# Shaping a minibinder against a Leptospira protein

The binder covers a surface made largely of beta strands, where hydrophobic side chains lie among charged and polar ones. This surface belongs to the target, a dinitrogenase iron-molybdenum cofactor biosynthesis domain-containing protein from Leptospira.

Target sequence: MPILVTIRPRHKINTKELQLFIKTENLTNISISKFQILFFAIDQQKQILIPEDRKTPELICSIEKKIQPNVIIKCHVGPFTYTNLWSSIQIQSISFTTEDQIRHVISEADLDDVTVWL

Starting binder, a helical protein of 70 residues: VRREYEEALAGFRRNASTWSPGSPEARRARRRLYRLAREVYRREFDREARRRGLKYFLRPIAEAIWEHED

All structures and binding outcomes here come from computation, not measurement. Each trial alters the parent, meaning the best design so far, and is compared with it. Substitutions carry forward only where a new parent is named.

## Trial 1

Binder Trp66 lies against target Thr6, Arg8, Phe21, Lys23 and Leu118, while Arg31 grazes target Asn70 and Arg38 has no steady partner. What does R31T+R38I+W66E do?

Predicted binding is greatly reduced, and the binder cannot be reliably placed. Swapping a broad ring for a carboxylate plausibly spoils the packing, though the other substitutions may contribute.

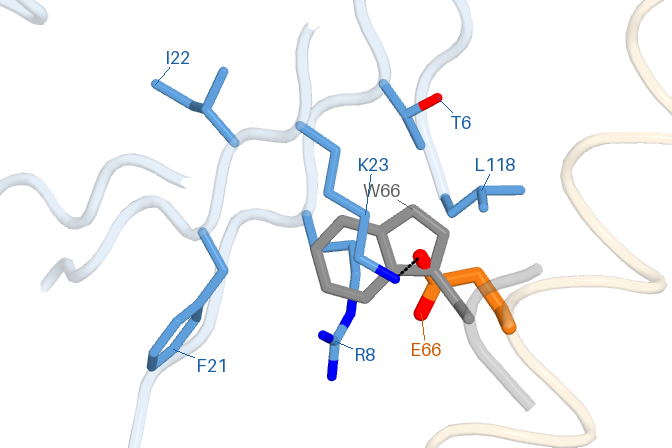
W66E, with the old side chain gray, the new one orange, and target residues including Arg8, Phe21 and Lys23 blue. Only one of the repeated predictions is pictured each time, with dashes for its possible hydrogen bonds; the text follows the consensus of the predictions, so the two can differ.

## Trial 2

Binder Ile65 rests on target Ile72. How does I65Y fare?

The modelled interaction gets much weaker, leaving no dependable arrangement. Tyrosine may be too bulky or polar for this aliphatic contact.

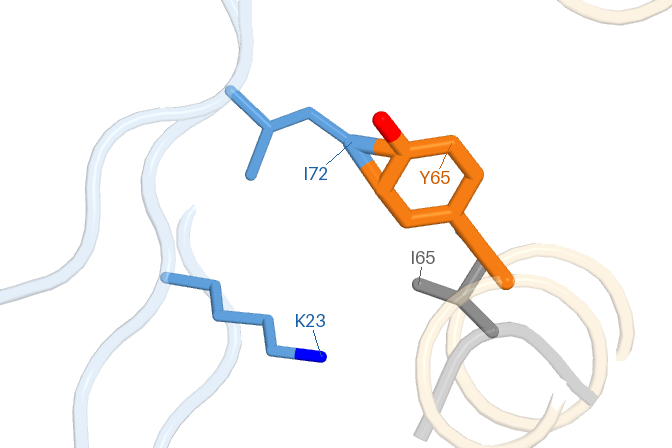
I65Y beside target Lys23 and Ile72.

## Trial 3

What follows from R31T+R38F+W66F, which replaces two peripheral arginines and the tryptophan covering target Phe21 and its neighbors?

Predicted binding is reduced. Phe66 keeps the same partners, Phe38 reaches target Met1, and Thr31 only brushes target Asn70. The smaller ring may fill the patch less well, but its effect is not isolated.

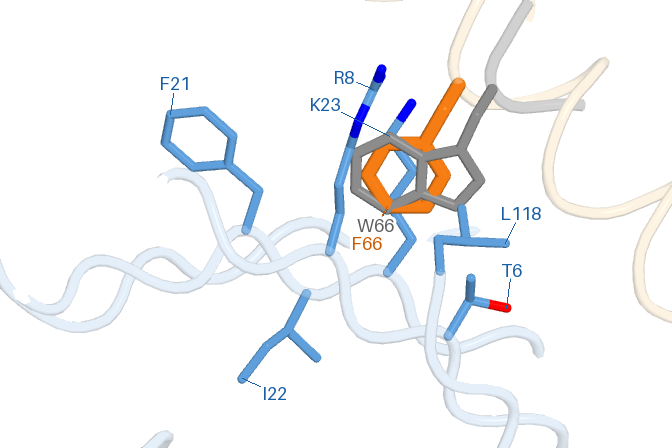
W66F with target Arg8, Phe21 and Leu118.

## Trial 4

Binder Glu63 skims target Leu118, Ile65 meets target Ile72, and Asp70 pairs with target Lys74. What comes of E63Y+I65T+D70L?

It is predicted to be very damaging, with no trustworthy placement. Losing both hydrophobic surface at position 65 and a salt bridge could explain this.

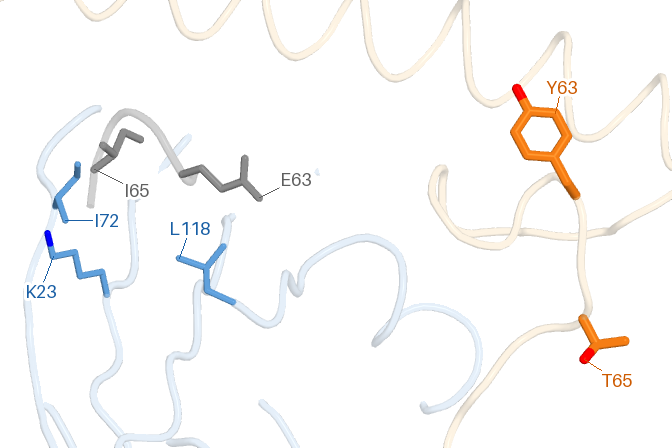
E63Y+I65T near target Lys23, Ile72 and Leu118.

## Trial 5

Binder Arg59 touches target Val116 and hydrogen-bonds to the backbone of target Trp117; Val40 and His68 lack stable contacts. Does V40A+R59E+H68F matter?

Predicted binding is essentially unchanged. Glu59 loses the hydrogen bond but still meets Val116, suggesting that positive charge is dispensable here.

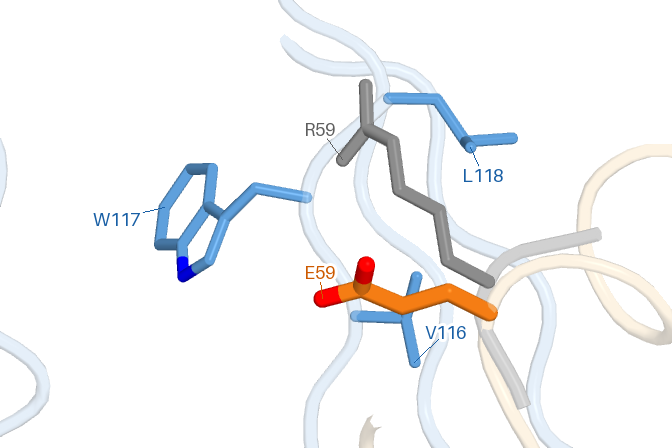
R59E alongside target Val116, Trp117 and Leu118.

## Trial 6

Binder Arg30 forms a salt bridge with target Glu25, touches Ile72 and bonds to the Asn70 backbone. Binder Arg27 and Leu58 contact target Asn70 and Met1, respectively. What about R27Q+R30W+L58Y?

The modelled interaction gets far weaker and its geometry uncertain. Tryptophan cannot reproduce the charge pairing of Arg30, a likely contributor.

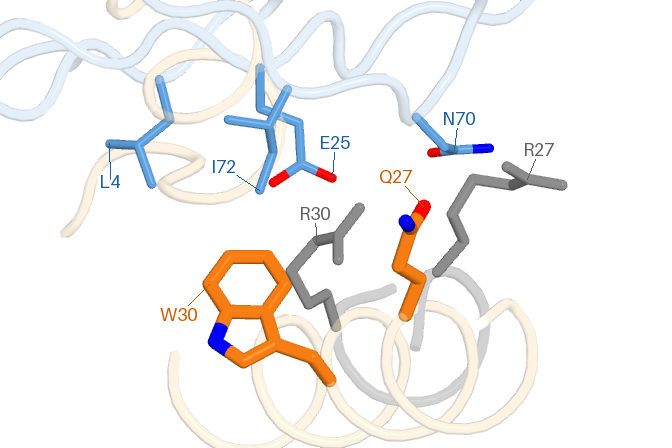
R27Q+R30W with target Glu25, Asn70 and Ile72.

## Trial 7

Binder Lys55 makes a salt bridge with target Asp112. What is the effect of K55N?

It is predicted to be tolerated, with little change. Asn55 hydrogen-bonds to the backbone of target Asp112 and Thr115, perhaps offsetting the lost bridge.

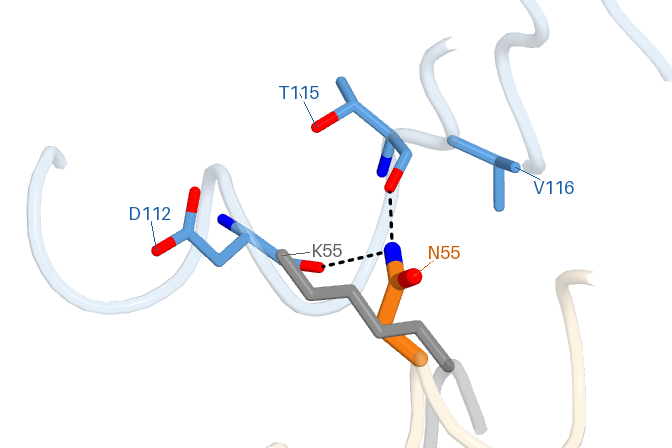
K55N beside target Asp112, Thr115 and Val116.

## Trial 8

Binder Tyr34 lies on target Leu4 and Leu27 and, like Arg30, bonds to target Glu25; Trp66 covers the Phe21 patch. How does R30K+Y34K+W66A compare?

Predicted binding is sharply reduced, and no credible complex emerges. Removing both rings probably strips away much of the packing.

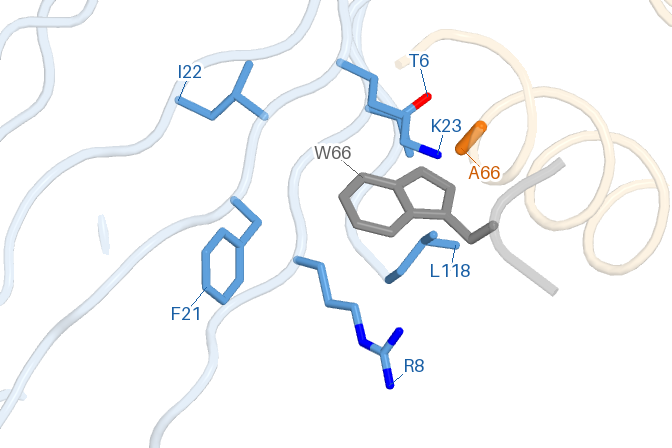
W66A with target Thr6, Phe21 and Lys23.

## Trial 9

Binder Tyr41, in the second helix, has no lasting target contact. What happens with Y41G?

Predicted binding is improved, making this the new parent. Gly41 has no partner either, but binder Arg51 gains a salt bridge with target Asp110 and a hydrogen bond to the Ala109 backbone. Removing the ring may let the helices settle differently.

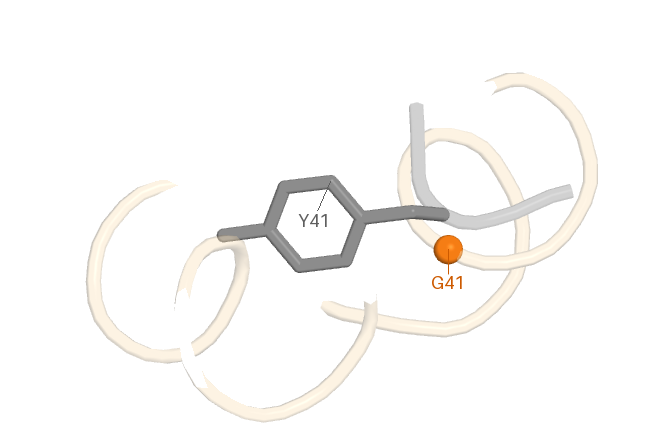
Y41G, with no target residue near enough to show.

## Trial 10

Binder Arg59 bonds to the backbone of target Trp117, Ala62 sits against target Val116 and Leu118, and Trp66 occupies the Phe21 patch. Where does R59M+A62L+W66Y lead?

The modelled interaction gets much weaker, without a reliable structure. Leucine may crowd a tight spot, and tyrosine may replace tryptophan poorly.

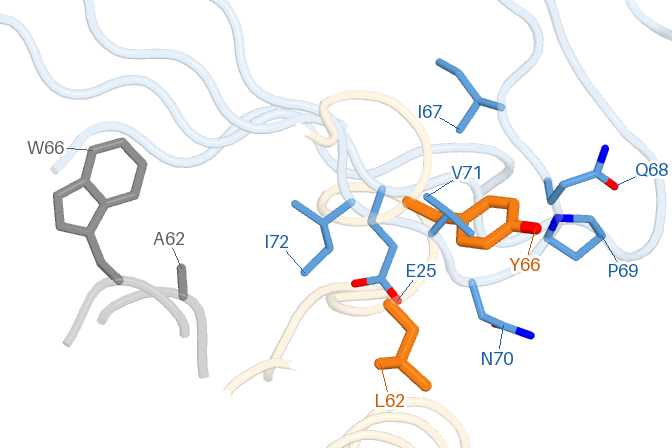
A62L+W66Y, drawn with target Glu25, Asn70 and Ile72.

## Trial 11

Binder Arg51 pairs with target Asp110 and Asp113, Lys55 pairs with target Asp112, and Glu69 grazes target Lys23, Ile72 and Lys74. What does R51D+K55H+E69W bring?

Predicted binding stays about level. Asp51 disengages, His55 keeps the backbone bonds to target Asp112 and Thr115, and Trp69 meets target Ile72 and makes a backbone hydrogen bond with Lys23. Gains may balance the lost salt bridges.

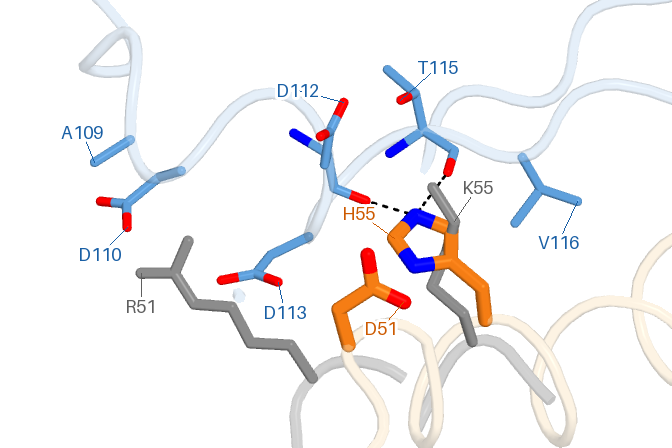
R51D+K55H near target Asp110, Asp112 and Asp113.

## Trial 12

Binder Arg30 and Tyr34 hold target Glu25, and Trp66 spans the Phe21 patch. How does R30K+Y34M+W66Y turn out?

The combination is predicted to be highly damaging, and its placement is unresolved. Keeping charge at position 30 and a ring at 66 is apparently not enough; exact shape or the Tyr34 hydroxyl may matter.

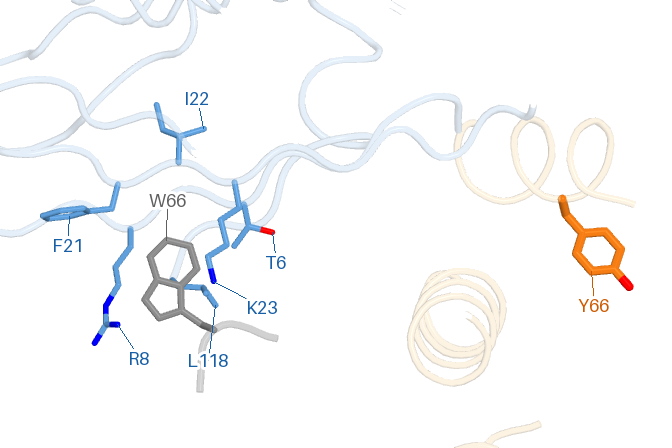
W66Y with target Arg8, Phe21 and Lys23.

## Trial 13

Binder Arg31 leans on target Asn70, Lys55 bonds to target Asp112 and Thr115, and Asp70 now just brushes target Lys74. What results from R31Q+K55Y+D70E?

Predicted binding is greatly reduced, with no convincing fit. Since asparagine and histidine are accepted at position 55, tyrosine's bulk is a likelier cause than lost charge, though either other substitution could be responsible.

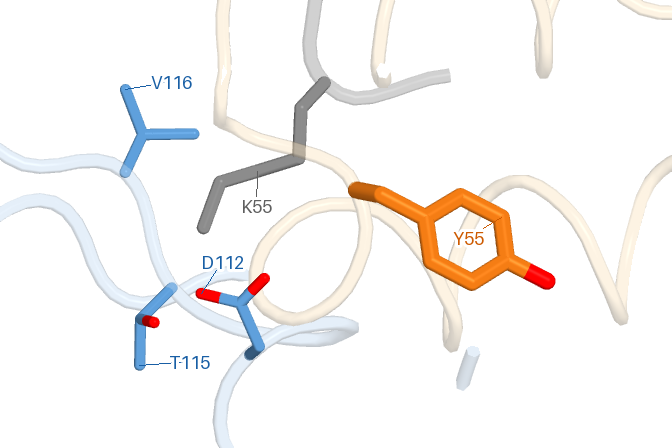
K55Y beside target Asp112, Thr115 and Val116.

## Trial 14

Binder Ala64, in the third helix, makes no regular contact with the target. What does A64V do?

The modelled interaction gets far weaker, and the binder's position becomes uncertain. The contacts do not explain why.

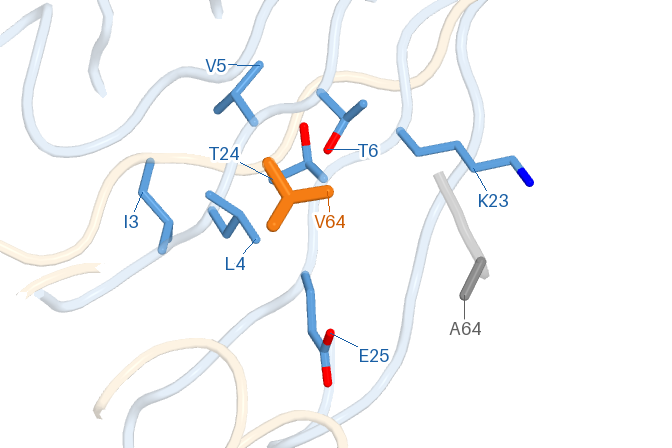
A64V, drawn with target Leu4, Thr6, Lys23 and Glu25.

## Trial 15

Binder Arg51 engages target Ala109, Asp110 and Asp113, while Glu63 and Glu69 touch the target only lightly. How does R51Y+E63W+E69M fare?

It is predicted to be severely damaging, leaving no clear binding mode. Trial 11 lost Arg51 without net cost, so the bulky newcomers may be the problem.

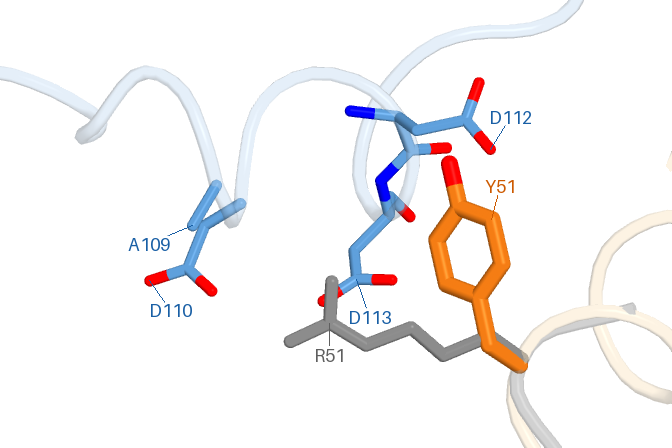
R51Y near target Ala109, Asp110 and Asp113.

## Trial 16

Binder Arg27 lies against target Asn70; Ser20 in a loop and Phe57 in the third helix lack steady partners. What follows from S20P+R27I+F57L?

The modelled interaction gets stronger, and this becomes the parent. Ile27 still touches Asn70, which gains a hydrogen bond from binder Arg31, while Lys55 loses its backbone bonds. Proline might stiffen the loop, but no single substitution can be credited.

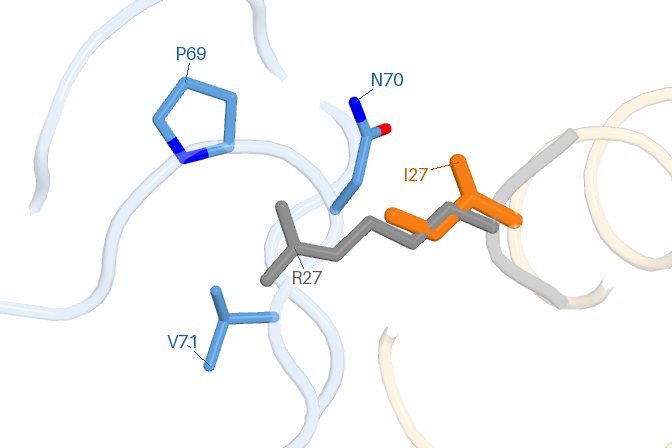
R27I beside target Pro69, Asn70 and Val71.

## Trial 17

Binder Asp46 and Ala64 have no stable target contacts, and Asp70 skims target Lys23 and Lys74. What comes of D46G+A64V+D70Q?

The set is predicted to be advantageous and gives the new parent. Gln70 makes a backbone hydrogen bond with Lys74, while Gly46 and Val64 remain without partners. A64V was damaging alone, so its effect seems to depend on the surrounding sequence.

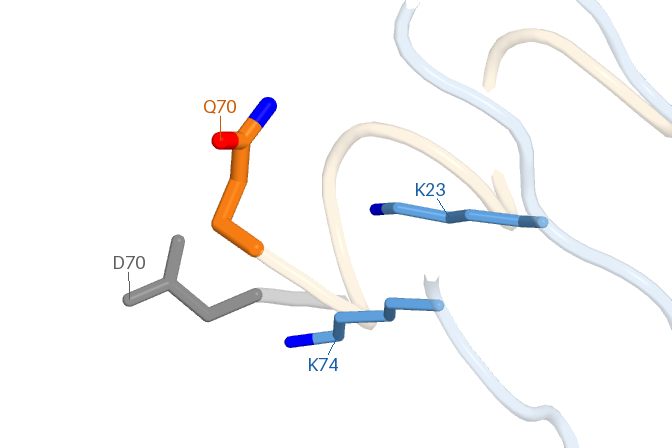
D70Q with target Lys23 and Lys74.

## Trial 18

Binder Ala26, in the second helix, has no consistent target partner. What is the effect of A26V?

Predicted binding is much reduced. Val26 gains no contact, but binder Trp66 and Glu69 lose backbone hydrogen bonds with target Lys23 and Lys74, respectively. The branched side chain may shift the helices.

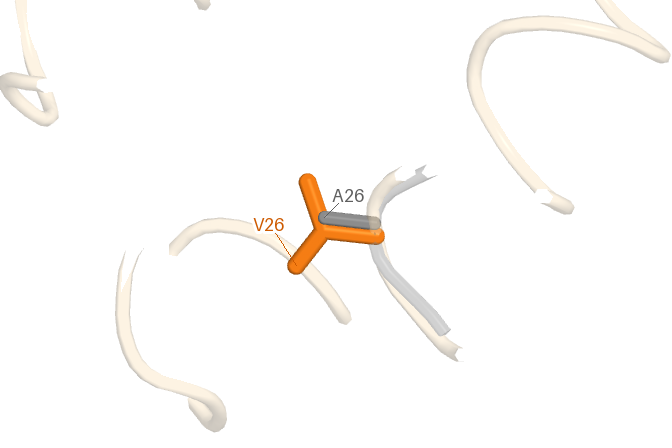
A26V, with no target residue within drawing range.

## What the target favors

The best design comes from trial 17 and carries S20P+R27I+Y41G+D46G+F57L+A64V+D70Q. Its predicted binding is greatly improved over the start, with a confidently modelled interface.

Final sequence: VRREYEEALAGFRRNASTWPPGSPEAIRARRRLYRLAREVGRREFGREARRRGLKYLLRPIAEVIWEHEQ

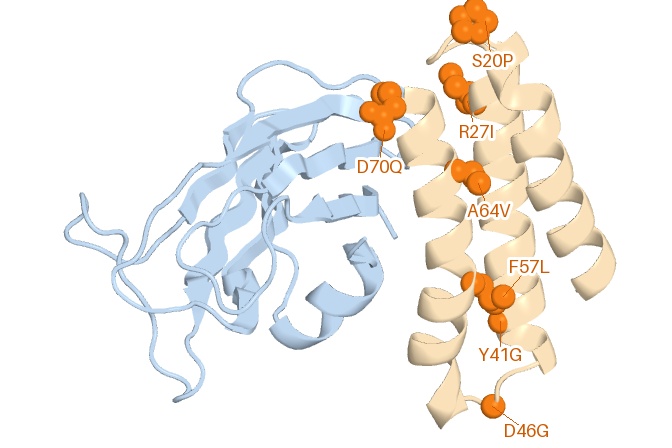
The final complex, with the target pale blue, the binder pale orange and substituted side chains as orange spheres.

The predictions favor tryptophan at binder position 66 over the target's Phe21 patch, with arginine at 30 and tyrosine at 34 around target Glu25. Every variant altering these fares worse, although none changes one alone. The predictions also favor keeping a small alanine at 62, against target Val116, and isoleucine at 65.

The edges appear more forgiving. Binder position 55 accepts lysine, asparagine or histidine as hydrogen-bond donors near target Asp112, and positions 51 and 59 can reverse charge in some combinations. Each predicted gain leaves the central residues intact and includes substitutions away from the interface, so the binder's own shape probably matters too.

The predictions argue against tyrosine at 65, valine at 26, and combinations that replace the central rings or Arg30.